Designing a minibinder for the proline-rich, mixed-charge face of a bacterial RES domain

The target is a RES domain-containing protein from bacteria, and the site poses a mixed chemical problem. Much of its surface is greasy, built from prolines, phenylalanines, leucines and an isoleucine, yet arginine, lysine and aspartate side chains are scattered among them, and several loops expose backbone that can hydrogen-bond. A binder has to cover the greasy parts with side chains of suitable shape, and also meet the charges with opposite ones. The structures and the outcomes described here are all computed, not measured, and real binding may differ.

Target sequence: MLVRVWRVVPAGHQAFDGEGTRPFGSRWVPKGLPAIYTSSTLSLAALEFFVHTDPDLLPAHLVAISADVPDDSIVREIALSGLPRTWRKIPAPAELQALGRSWIVAGKTMVLSVPSVVVPVERNYVLNPAHPEFHRIHTGEAQDFSFDPRMWKGKAGGANR

Starting binder, 77 residues: MKKRIVEVELEDPDGDIFRARLEKDDDDTNVAEAKFPEEQPGFFSFKDPEEFIKNAVKLAKRYMKDPEIVKIEIYEE

Predicted complex (target, then binder):
């Protein structure tokens, strides 16, 4: 059985290698380690992209990348109920990176399922590209992606006068 | 042509750090990557290096109260 996951990025940043998070770490993975953040749906991936930028600054050419993840033996899940009450803070509490470090050190799975800070009842999937079984994850071809122009009334600034 | 790297670092009163980085070459789309520690990278567009810095500050304000630029590095690789 496969789980499809999604990532939205600018076309020039399509590498599926997790190097963007290595220098500083990320919410679930300590610095020095690669991690690929994906979402359970394309709509969640789009929201995750959106909250990390400013609408006025959106890159013009975005792509959606799908990947198929075998789900039955390679996914570790972190339950929402097991997280500290502060888990949604920005910056994140150190406990989240400790969970991610434990997952990487154990090495039993190449995917960590976590709740989304943006939509907590939904899941993001953190991929470990250094895991020996990572080759079992297959990406689809990148597809052009754009936000619906109606998402921001007056989008692209008020330069139309 | 060599790549030009511009990095800007901002700090807020709590000591949190926001960084933005661009690698510019002839074929670039003028899209920069920015990071607030412990978060996934964000991306933003810009027209030129001055606008890169202005837009980095604008994006940092979504994470931080009163960010101040503490370092700007410009170099080639």
């Amino acid at each position: 059985m496969l789980v499809r996951v999604w990532r939205v990025v600018p076309a020039g940043h399509q590498a599926f290698d997790g190097e963007g998070t290595r220098p500083f770490g990320s919410r679930w993975v300590p610095k020095g380690l690669p991690a690929i953040y994906t979402s359970s749906t394309l709509s969640l991936a789009a929201l995750e992209f959106f909250v990390h930028t400013d609408p006025d600054l959106l890159p013009a050419h975005l792509v959606a990348i799908s990947a198929d993840v075998p789900d039955d033996s390679i996914v570790r899940e972190i339950a929402l109920s097991g997280l500290p009450r502060t888990w949604r803070k920005i910056p994140a509490p150190a406990e989240l990176q400790a969970l991610g470090r434990s997952w990487i050190v154990a090495g039993k799975t190449m995917v960590l399922s976590v709740p989304s800070v943006v939509v907590p009842v939904e899941r993001n999937y953190v991929l470990n590209p250094a895991h020996p079984e990572f080759h079992r994850i297959h990406t689809g071809e990148a597809q052009d992606f754009s936000f619906d122009p109606r998402m921001w009334k007056g989008k692209a600034g008020g330069a139309n006068r | 042509m060599k790549k030009r790297i511009v990095e800007v670092e901002l700090e807020d009163p709590d000591g949190d750090i926001f960084r933005a980085r661009l690698e510019k070459d002839d074929d670039d789309t003028n899209v920069a990557e920015a990071k607030f520690p412990e978060e996934q990278p964000g991306f933003f567009s810009f027209k030129d290096p001055e606008e890169f810095i202005k837009n980095a500050v604008k994006l940092a304000k979504r994470y931080m109260k009163d960010p101040e630029i503490v370092k700007i590095e410009i170099y080639e690789e």

The starting binder lays one face of a sheet and one helix against this site. Phe43, on its fourth strand, sits among the target's Pro10, His13 and Phe49. On the third strand, Val31 covers Pro10, His13 and Pro59, while Lys35 lies by Gly20 and Phe24. In the loop between these strands, Glu39 forms a salt bridge with the target's Arg27. The helix brings Lys58 and Arg62 to Asp54. This design is the first running best.

The first round puts lysine in place of Arg62, on the binder's helix. The arginine side chain hydrogen-bonds to the backbone of the target's Thr53 and forms a salt bridge with Asp54. With lysine, the modelled interaction stays about as strong, and the running best is kept. Lys62 still reaches the Thr53 backbone, though the salt bridge is no longer seen. Perhaps a long, positively charged side chain is enough here.

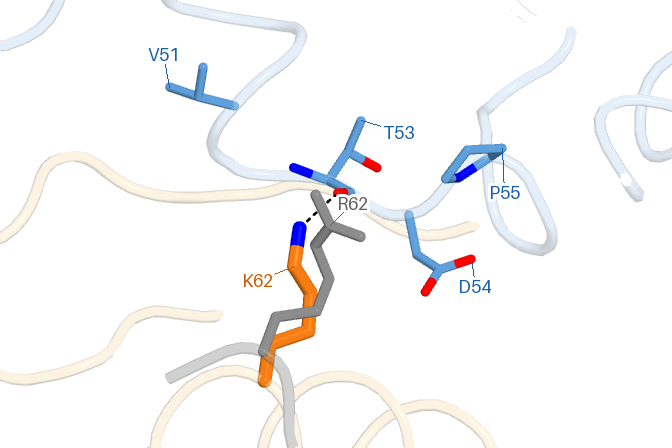
Lysine in place of Arg62, near the target's Val51, Thr53, Asp54 and Pro55; the old side chain is gray, the new one orange and the target's residues blue. Dashes in these pictures mark polar contacts in a single prediction; the text goes by what most predictions agree on, which may be fewer bonds.

Next comes aspartate in place of Glu39, in the binder's loop. The glutamate pairs with the target's Arg27 and rests against Ile90. The modelled interaction is essentially unchanged, so the running best stands. Asp39 keeps the salt bridge and adds a hydrogen bond to His52, but gives up Ile90. Both side chains are acidic, which probably explains why the shorter one can still serve opposite an arginine.

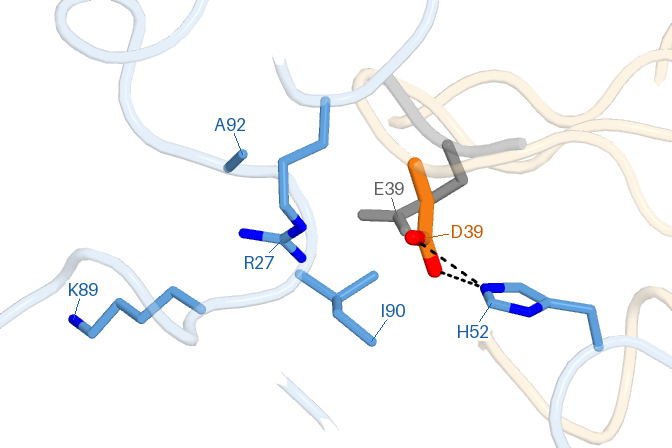
Aspartate in place of Glu39, with the target's Arg27, His52, Lys89, Ile90 and Ala92.

The following round moves to the second strand, with phenylalanine in place of Arg19, whose side chain lies against the target's Phe24. No real difference in predicted strength appears, and the running best is retained. Phe19 rests on the same phenylalanine. One likely reading is that the long arginine and the aromatic ring cover Phe24 about equally well.

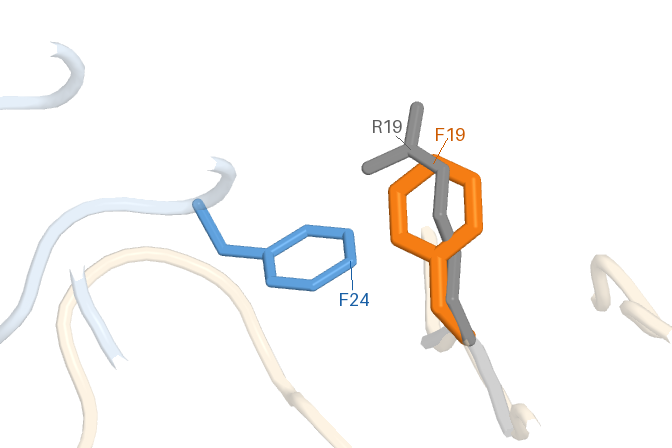
Phenylalanine in place of Arg19, beside the target's Phe24.

Attention turns to Phe43, on the fourth strand. Its ring is in contact with the target's Pro10, His13 and Phe49, and its backbone hydrogen-bonds to Thr53. The replacement is leucine. The modelled interaction gets weaker, and the running best does not change. The model gives no trustworthy placement for this variant, so its contacts can't be read. Leucine is greasy but not aromatic, which may be what it lacks among these neighbors.

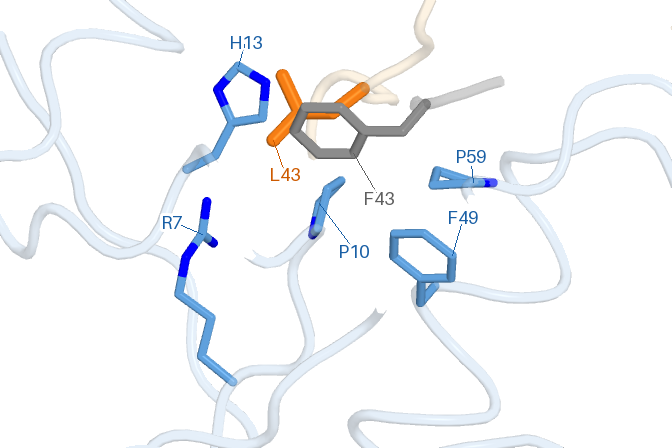
Leucine in place of Phe43, with the target's Arg7, Pro10, His13, Phe49 and Pro59.

At the same position, serine in place of Phe43 is examined against the same aromatic original. Again the interaction is predicted to weaken, and phenylalanine stays. The placement is too uncertain to describe new contacts. Serine is small and polar, so it probably leaves the greasy surroundings poorly filled.

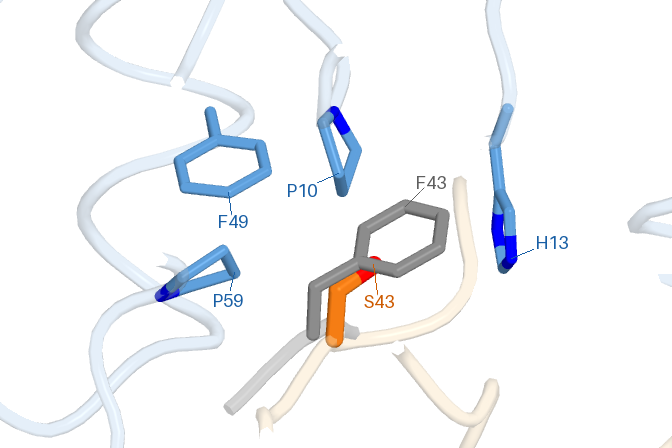
Serine in place of Phe43, with the target's Pro10, His13, Phe49 and Pro59.

Another round at this position brings threonine in place of Phe43, with the same contacts at stake. The modelled interaction is weaker here too, so the running best is carried on as it was. Once more the model does not settle on a reliable arrangement. Threonine has one more methyl group than serine, but it is still far smaller than a phenyl ring, and that is the likely shortfall.

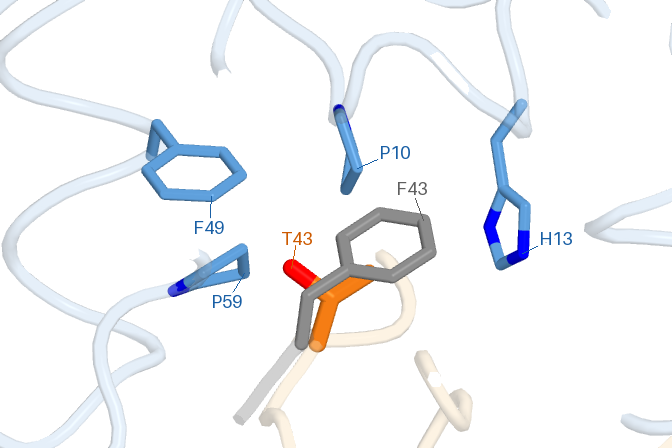
Threonine in place of Phe43, facing the target's Pro10, His13, Phe49 and Pro59.

The next replacement is tyrosine in place of Phe43, which differs from the original by a single hydroxyl group. The predicted strength holds level, and the running best remains. Tyr43 touches Pro10, His13 and Phe49 just as phenylalanine does, and the backbone hydrogen bond to Thr53 is kept. It seems that the aromatic ring matters more here than the added hydroxyl.

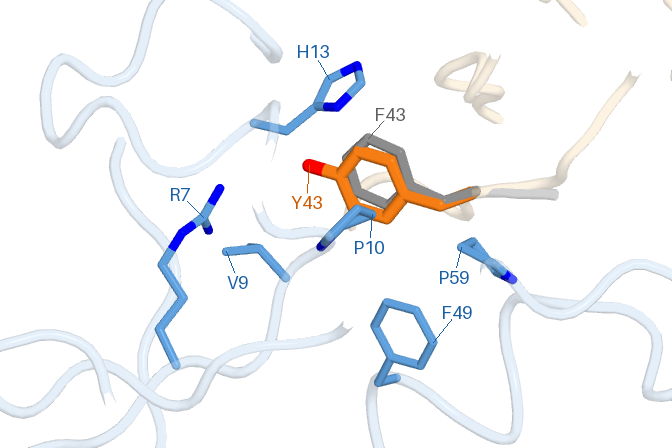
Tyrosine in place of Phe43, with the target's Arg7, Val9, Pro10, His13, Phe49 and Pro59.

On the third strand, glutamine takes the place of Glu33, which makes only slight contact with the target's Gly20. The modelled interaction gets stronger, and this design becomes the running best. Gln33 now lies against both Gly20 and Phe24. Nearby, the binder's Arg21 gains contact with Pro23 and Phe24, while Arg62 loses its hold on Thr53. Glutamine is nearly the same size as glutamate but uncharged, which may make it more at ease beside an aromatic ring.

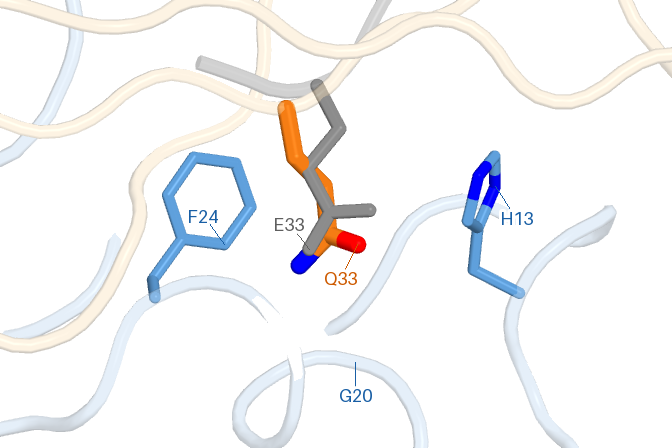
Glutamine in place of Glu33, with the target's His13, Gly20 and Phe24.

With Gln33 in place, the helix is revisited, with alanine in place of Arg62. In the running best, this arginine forms a salt bridge with the target's Asp54. The interaction is expected to be weaker, so Arg62 is kept. Ala62 has no steady contact with the target, and the binder's Lys58 and Leu59 each lose a contact as well. The simplest inference is that alanine is too short and has no charge to offer the aspartate.

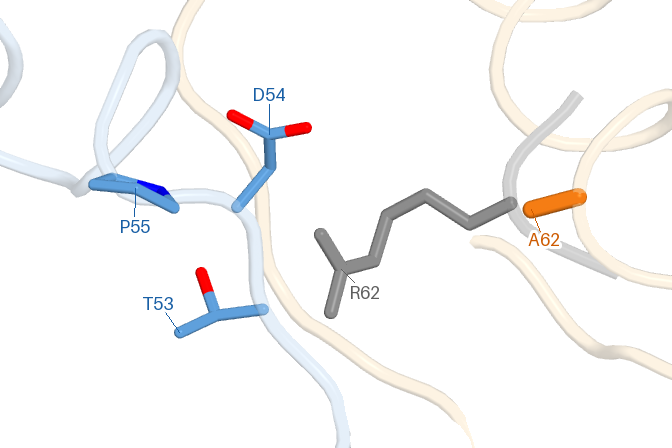
Alanine in place of Arg62, near the target's Thr53, Asp54 and Pro55.

Two replacements come together in the next round, both on the third strand: isoleucine in place of Val31 and methionine in place of Phe36. Val31 covers Pro10, His13 and Pro59 of the target, and Phe36 rests on Ile90. Together they make the modelled interaction weaker, and neither is carried forward. Ile31 keeps all of valine's contacts, whereas Met36 has no steady partner. That points toward the loss at Ile90, but the pair was not separated.

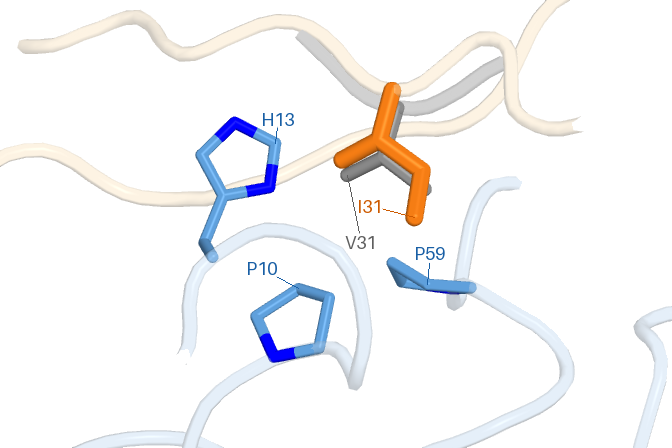
Isoleucine in place of Val31, with the target's Pro10, His13 and Pro59.

Another pair on this strand follows: tyrosine in place of Val31 and isoleucine in place of Gln33, which lies on Gly20 and Phe24. The result is a weaker predicted interaction, and the running best is unchanged. Tyr31 keeps His13 but loses both prolines, and Ile33 makes only slight contact with Gly20. Tyrosine's bulk may suit this spot poorly, though the share of each replacement is unknown.

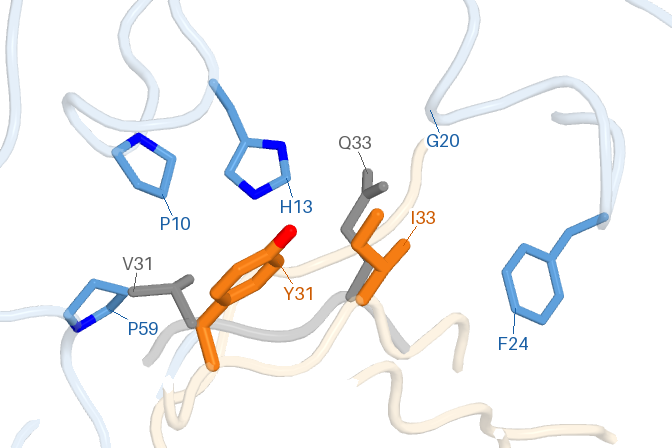
Tyrosine in place of Val31 and isoleucine in place of Gln33, with the target's Pro10, His13, Gly20, Phe24 and Pro59.

Further along the same strand, serine replaces Lys35, whose long side chain lies against the target's Phe24. Here the modelled interaction gets much stronger, and Ser35 joins the running best. The new side chain only grazes Phe24, and Arg62 regains its hydrogen bond to the Thr53 backbone. These contacts do not account for so large a gain. Removing a charged chain from beside an aromatic ring may be part of it.

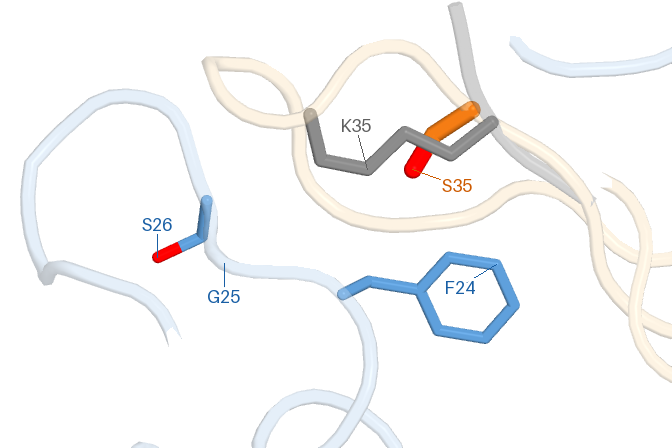
Serine in place of Lys35, with the target's Phe24, Gly25 and Ser26.

In the loop, aspartate in place of Pro37 is paired with threonine in place of Gln40. Pro37 makes only light contact with the target, around Phe24 to Ser26 and at Gln97, while Gln40 rests on Tyr37 and His52. The interaction is predicted to be stronger, and both replacements are carried forward. Asp37 now meets Pro91. Thr40 keeps its two partners, adds Ser26 and hydrogen-bonds to the backbone of Arg27. Between them, the binder's Glu38 shifts its backbone hydrogen bond from Arg27 to Ser26 and gains another to Gln97. The loop as a whole seems better supplied with polar contacts, but the credit can't be divided.

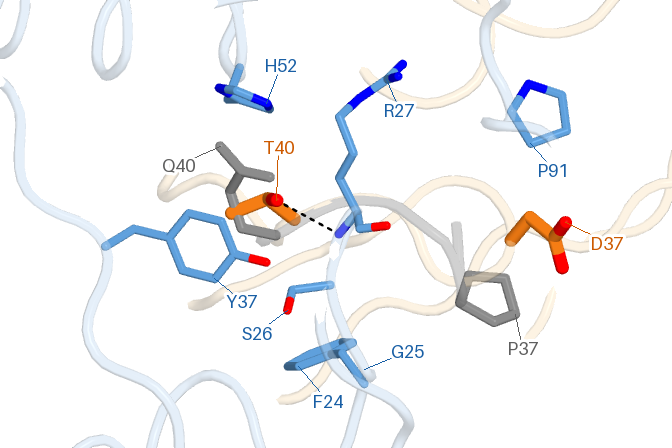
Aspartate in place of Pro37 and threonine in place of Gln40, with the target's Phe24, Gly25, Ser26, Arg27, Tyr37, His52 and Pro91.

On the second strand, tyrosine in place of Arg21 is the next replacement. The arginine lies against the target's Pro23 and Phe24. The modelled interaction weakens, and Arg21 stays. Tyr21 touches the same two residues, so the contacts don't explain the loss.

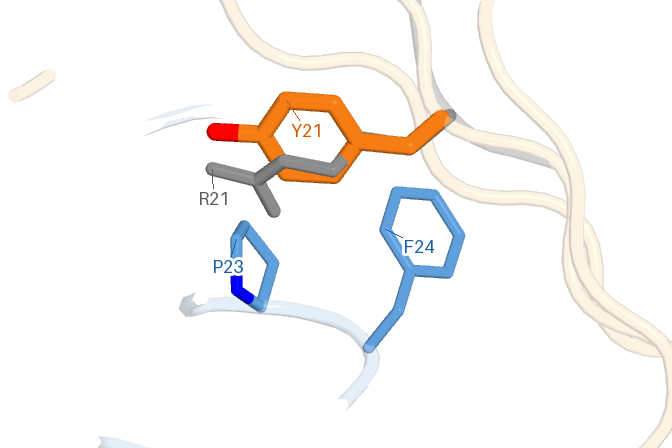
Tyrosine in place of Arg21, with the target's Pro23 and Phe24.

The next round joins alanine in place of Glu38 with lysine in place of Phe43. Glu38 hydrogen-bonds to Ser26 through its backbone and to Gln97, while Phe43 holds its usual place by Pro10, His13 and Phe49. The interaction is predicted to be much weaker, and the running best is kept. No dependable placement emerges for either new residue. A charged lysine probably sits badly in Phe43's greasy surroundings, but the loss of Glu38 could contribute too.

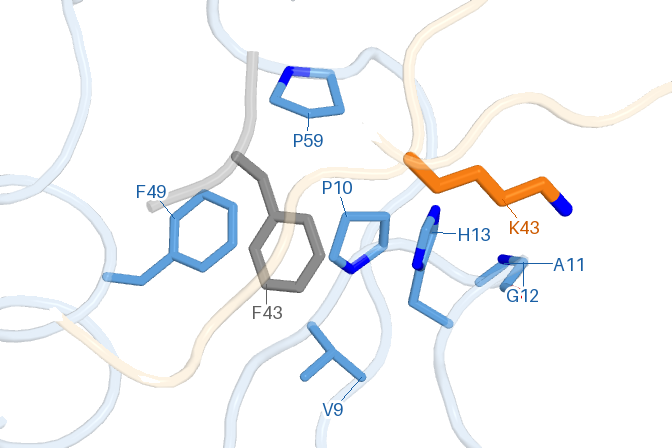
Lysine in place of Phe43, laid onto the earlier design's pose, with the target's Val9, Pro10, Ala11, Gly12, His13, Phe49 and Pro59.

Tryptophan in place of Phe43 is tried alone, against the same contacts with Pro10, His13 and Phe49. The predicted strength is about equal, and the running best is not displaced. Trp43 keeps every contact of the original, including the backbone hydrogen bond to Thr53, and the binder's Thr29 gains a hydrogen bond to His13. The site apparently has room for a larger aromatic side chain.

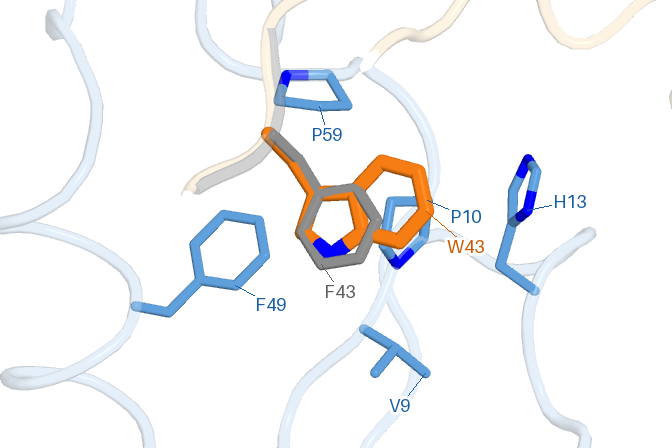
Tryptophan in place of Phe43, with the target's Val9, Pro10, His13, Phe49 and Pro59.

A further pair sets valine in place of Phe44, on the fourth strand, and arginine in place of Leu59, on the helix. Phe44 rests on the target's Leu57, and Leu59 on Thr53 and Asp54. The modelled interaction becomes far weaker, and neither replacement is kept. Val44 still touches Leu57, but Arg59 has only faint contact, and the binder's Phe36 comes away from Ile90 and Pro91. Trading greasy leucine for a long charged chain may disturb the packing, though the pair leaves this open.

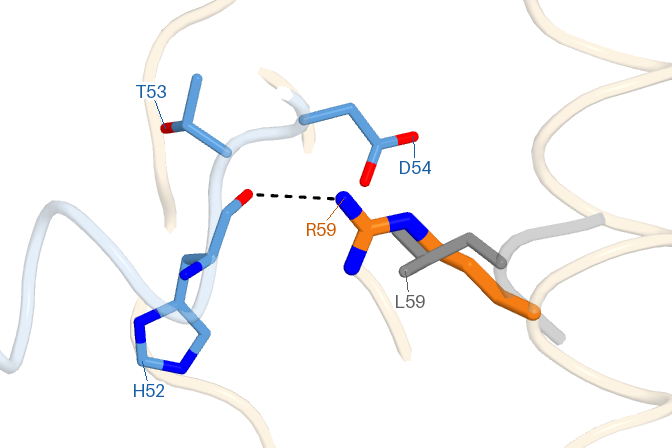
Arginine in place of Leu59, with the old binder laid onto the new pose, near the target's His52, Thr53 and Asp54.

In another round, isoleucine replaces Glu39 and glutamine replaces Tyr63, on the helix. Glu39 pairs with Arg27, hydrogen-bonds to the backbone of Ala92 and touches Ile90 and Pro91; Tyr63 also rests on Ile90. Much of the modelled strength is lost, and the running best stands. Ile39 keeps only Ile90, and Gln63 has no steady partner. An uncharged side chain cannot form the salt bridge to Arg27, a likely part of the loss, but Tyr63 may matter as well.

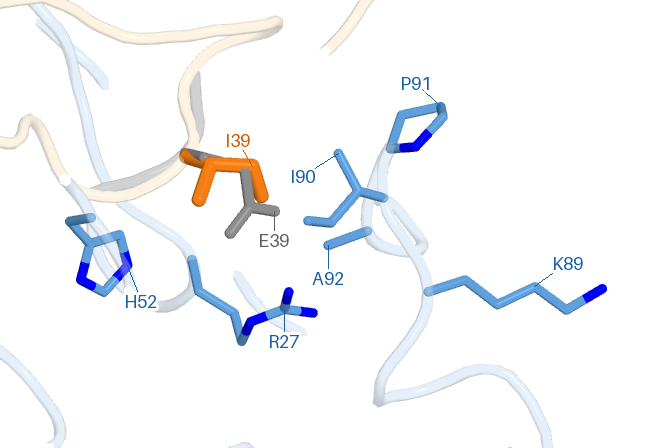
Isoleucine in place of Glu39, with the target's Arg27, His52, Lys89, Ile90, Pro91 and Ala92.

The overall best is therefore the design carrying Gln33, Ser35, Asp37 and Thr40, whose predicted interaction is much stronger than that of the starting binder.

Final binder: MKKRIVEVELEDPDGDIFRARLEKDDDDTNVAQASFDEETPGFFSFKDPEEFIKNAVKLAKRYMKDPEIVKIEIYEE

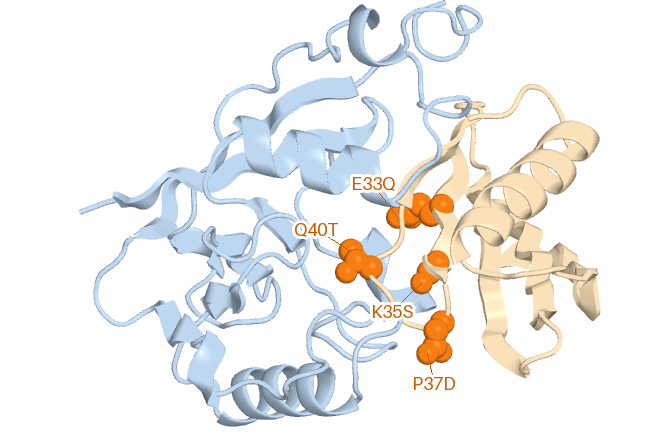
The whole final complex, with the target in pale blue, the binder in pale orange, and the side chains that differ from the start, Gln33, Ser35, Asp37 and Thr40, as orange spheres.

For this target, the predictions favor an aromatic side chain at position 43 above all. Phenylalanine, tyrosine and tryptophan perform alike beside Pro10, His13 and Phe49, whereas leucine, serine and threonine each weaken the modelled interaction; lysine was seen only in a losing pair. On the helix, position 62 wants a long, positively charged side chain near Thr53 and Asp54: arginine and lysine are about equal, and alanine is worse. In the loop, an acid at position 39 suits Arg27, with glutamate and aspartate about equal; isoleucine there looks unwise, though it was tested only alongside a change at Tyr63.

Near Gly20 and Phe24, the predictions favor uncharged, polar side chains on the third strand: glutamine over glutamate at position 33, and serine over lysine at position 35. On the second strand, position 19 accepts arginine or phenylalanine, while position 21 does better with arginine than with tyrosine. Aspartate at 37 and threonine at 40 are worth keeping together, since their separate effects are unknown. It also seems prudent to keep Val31, Phe36, Glu38, Phe44, Leu59 and Tyr63, because changes there appeared only in pairs that weakened the predicted interaction, and which member of each pair was responsible remains unsettled.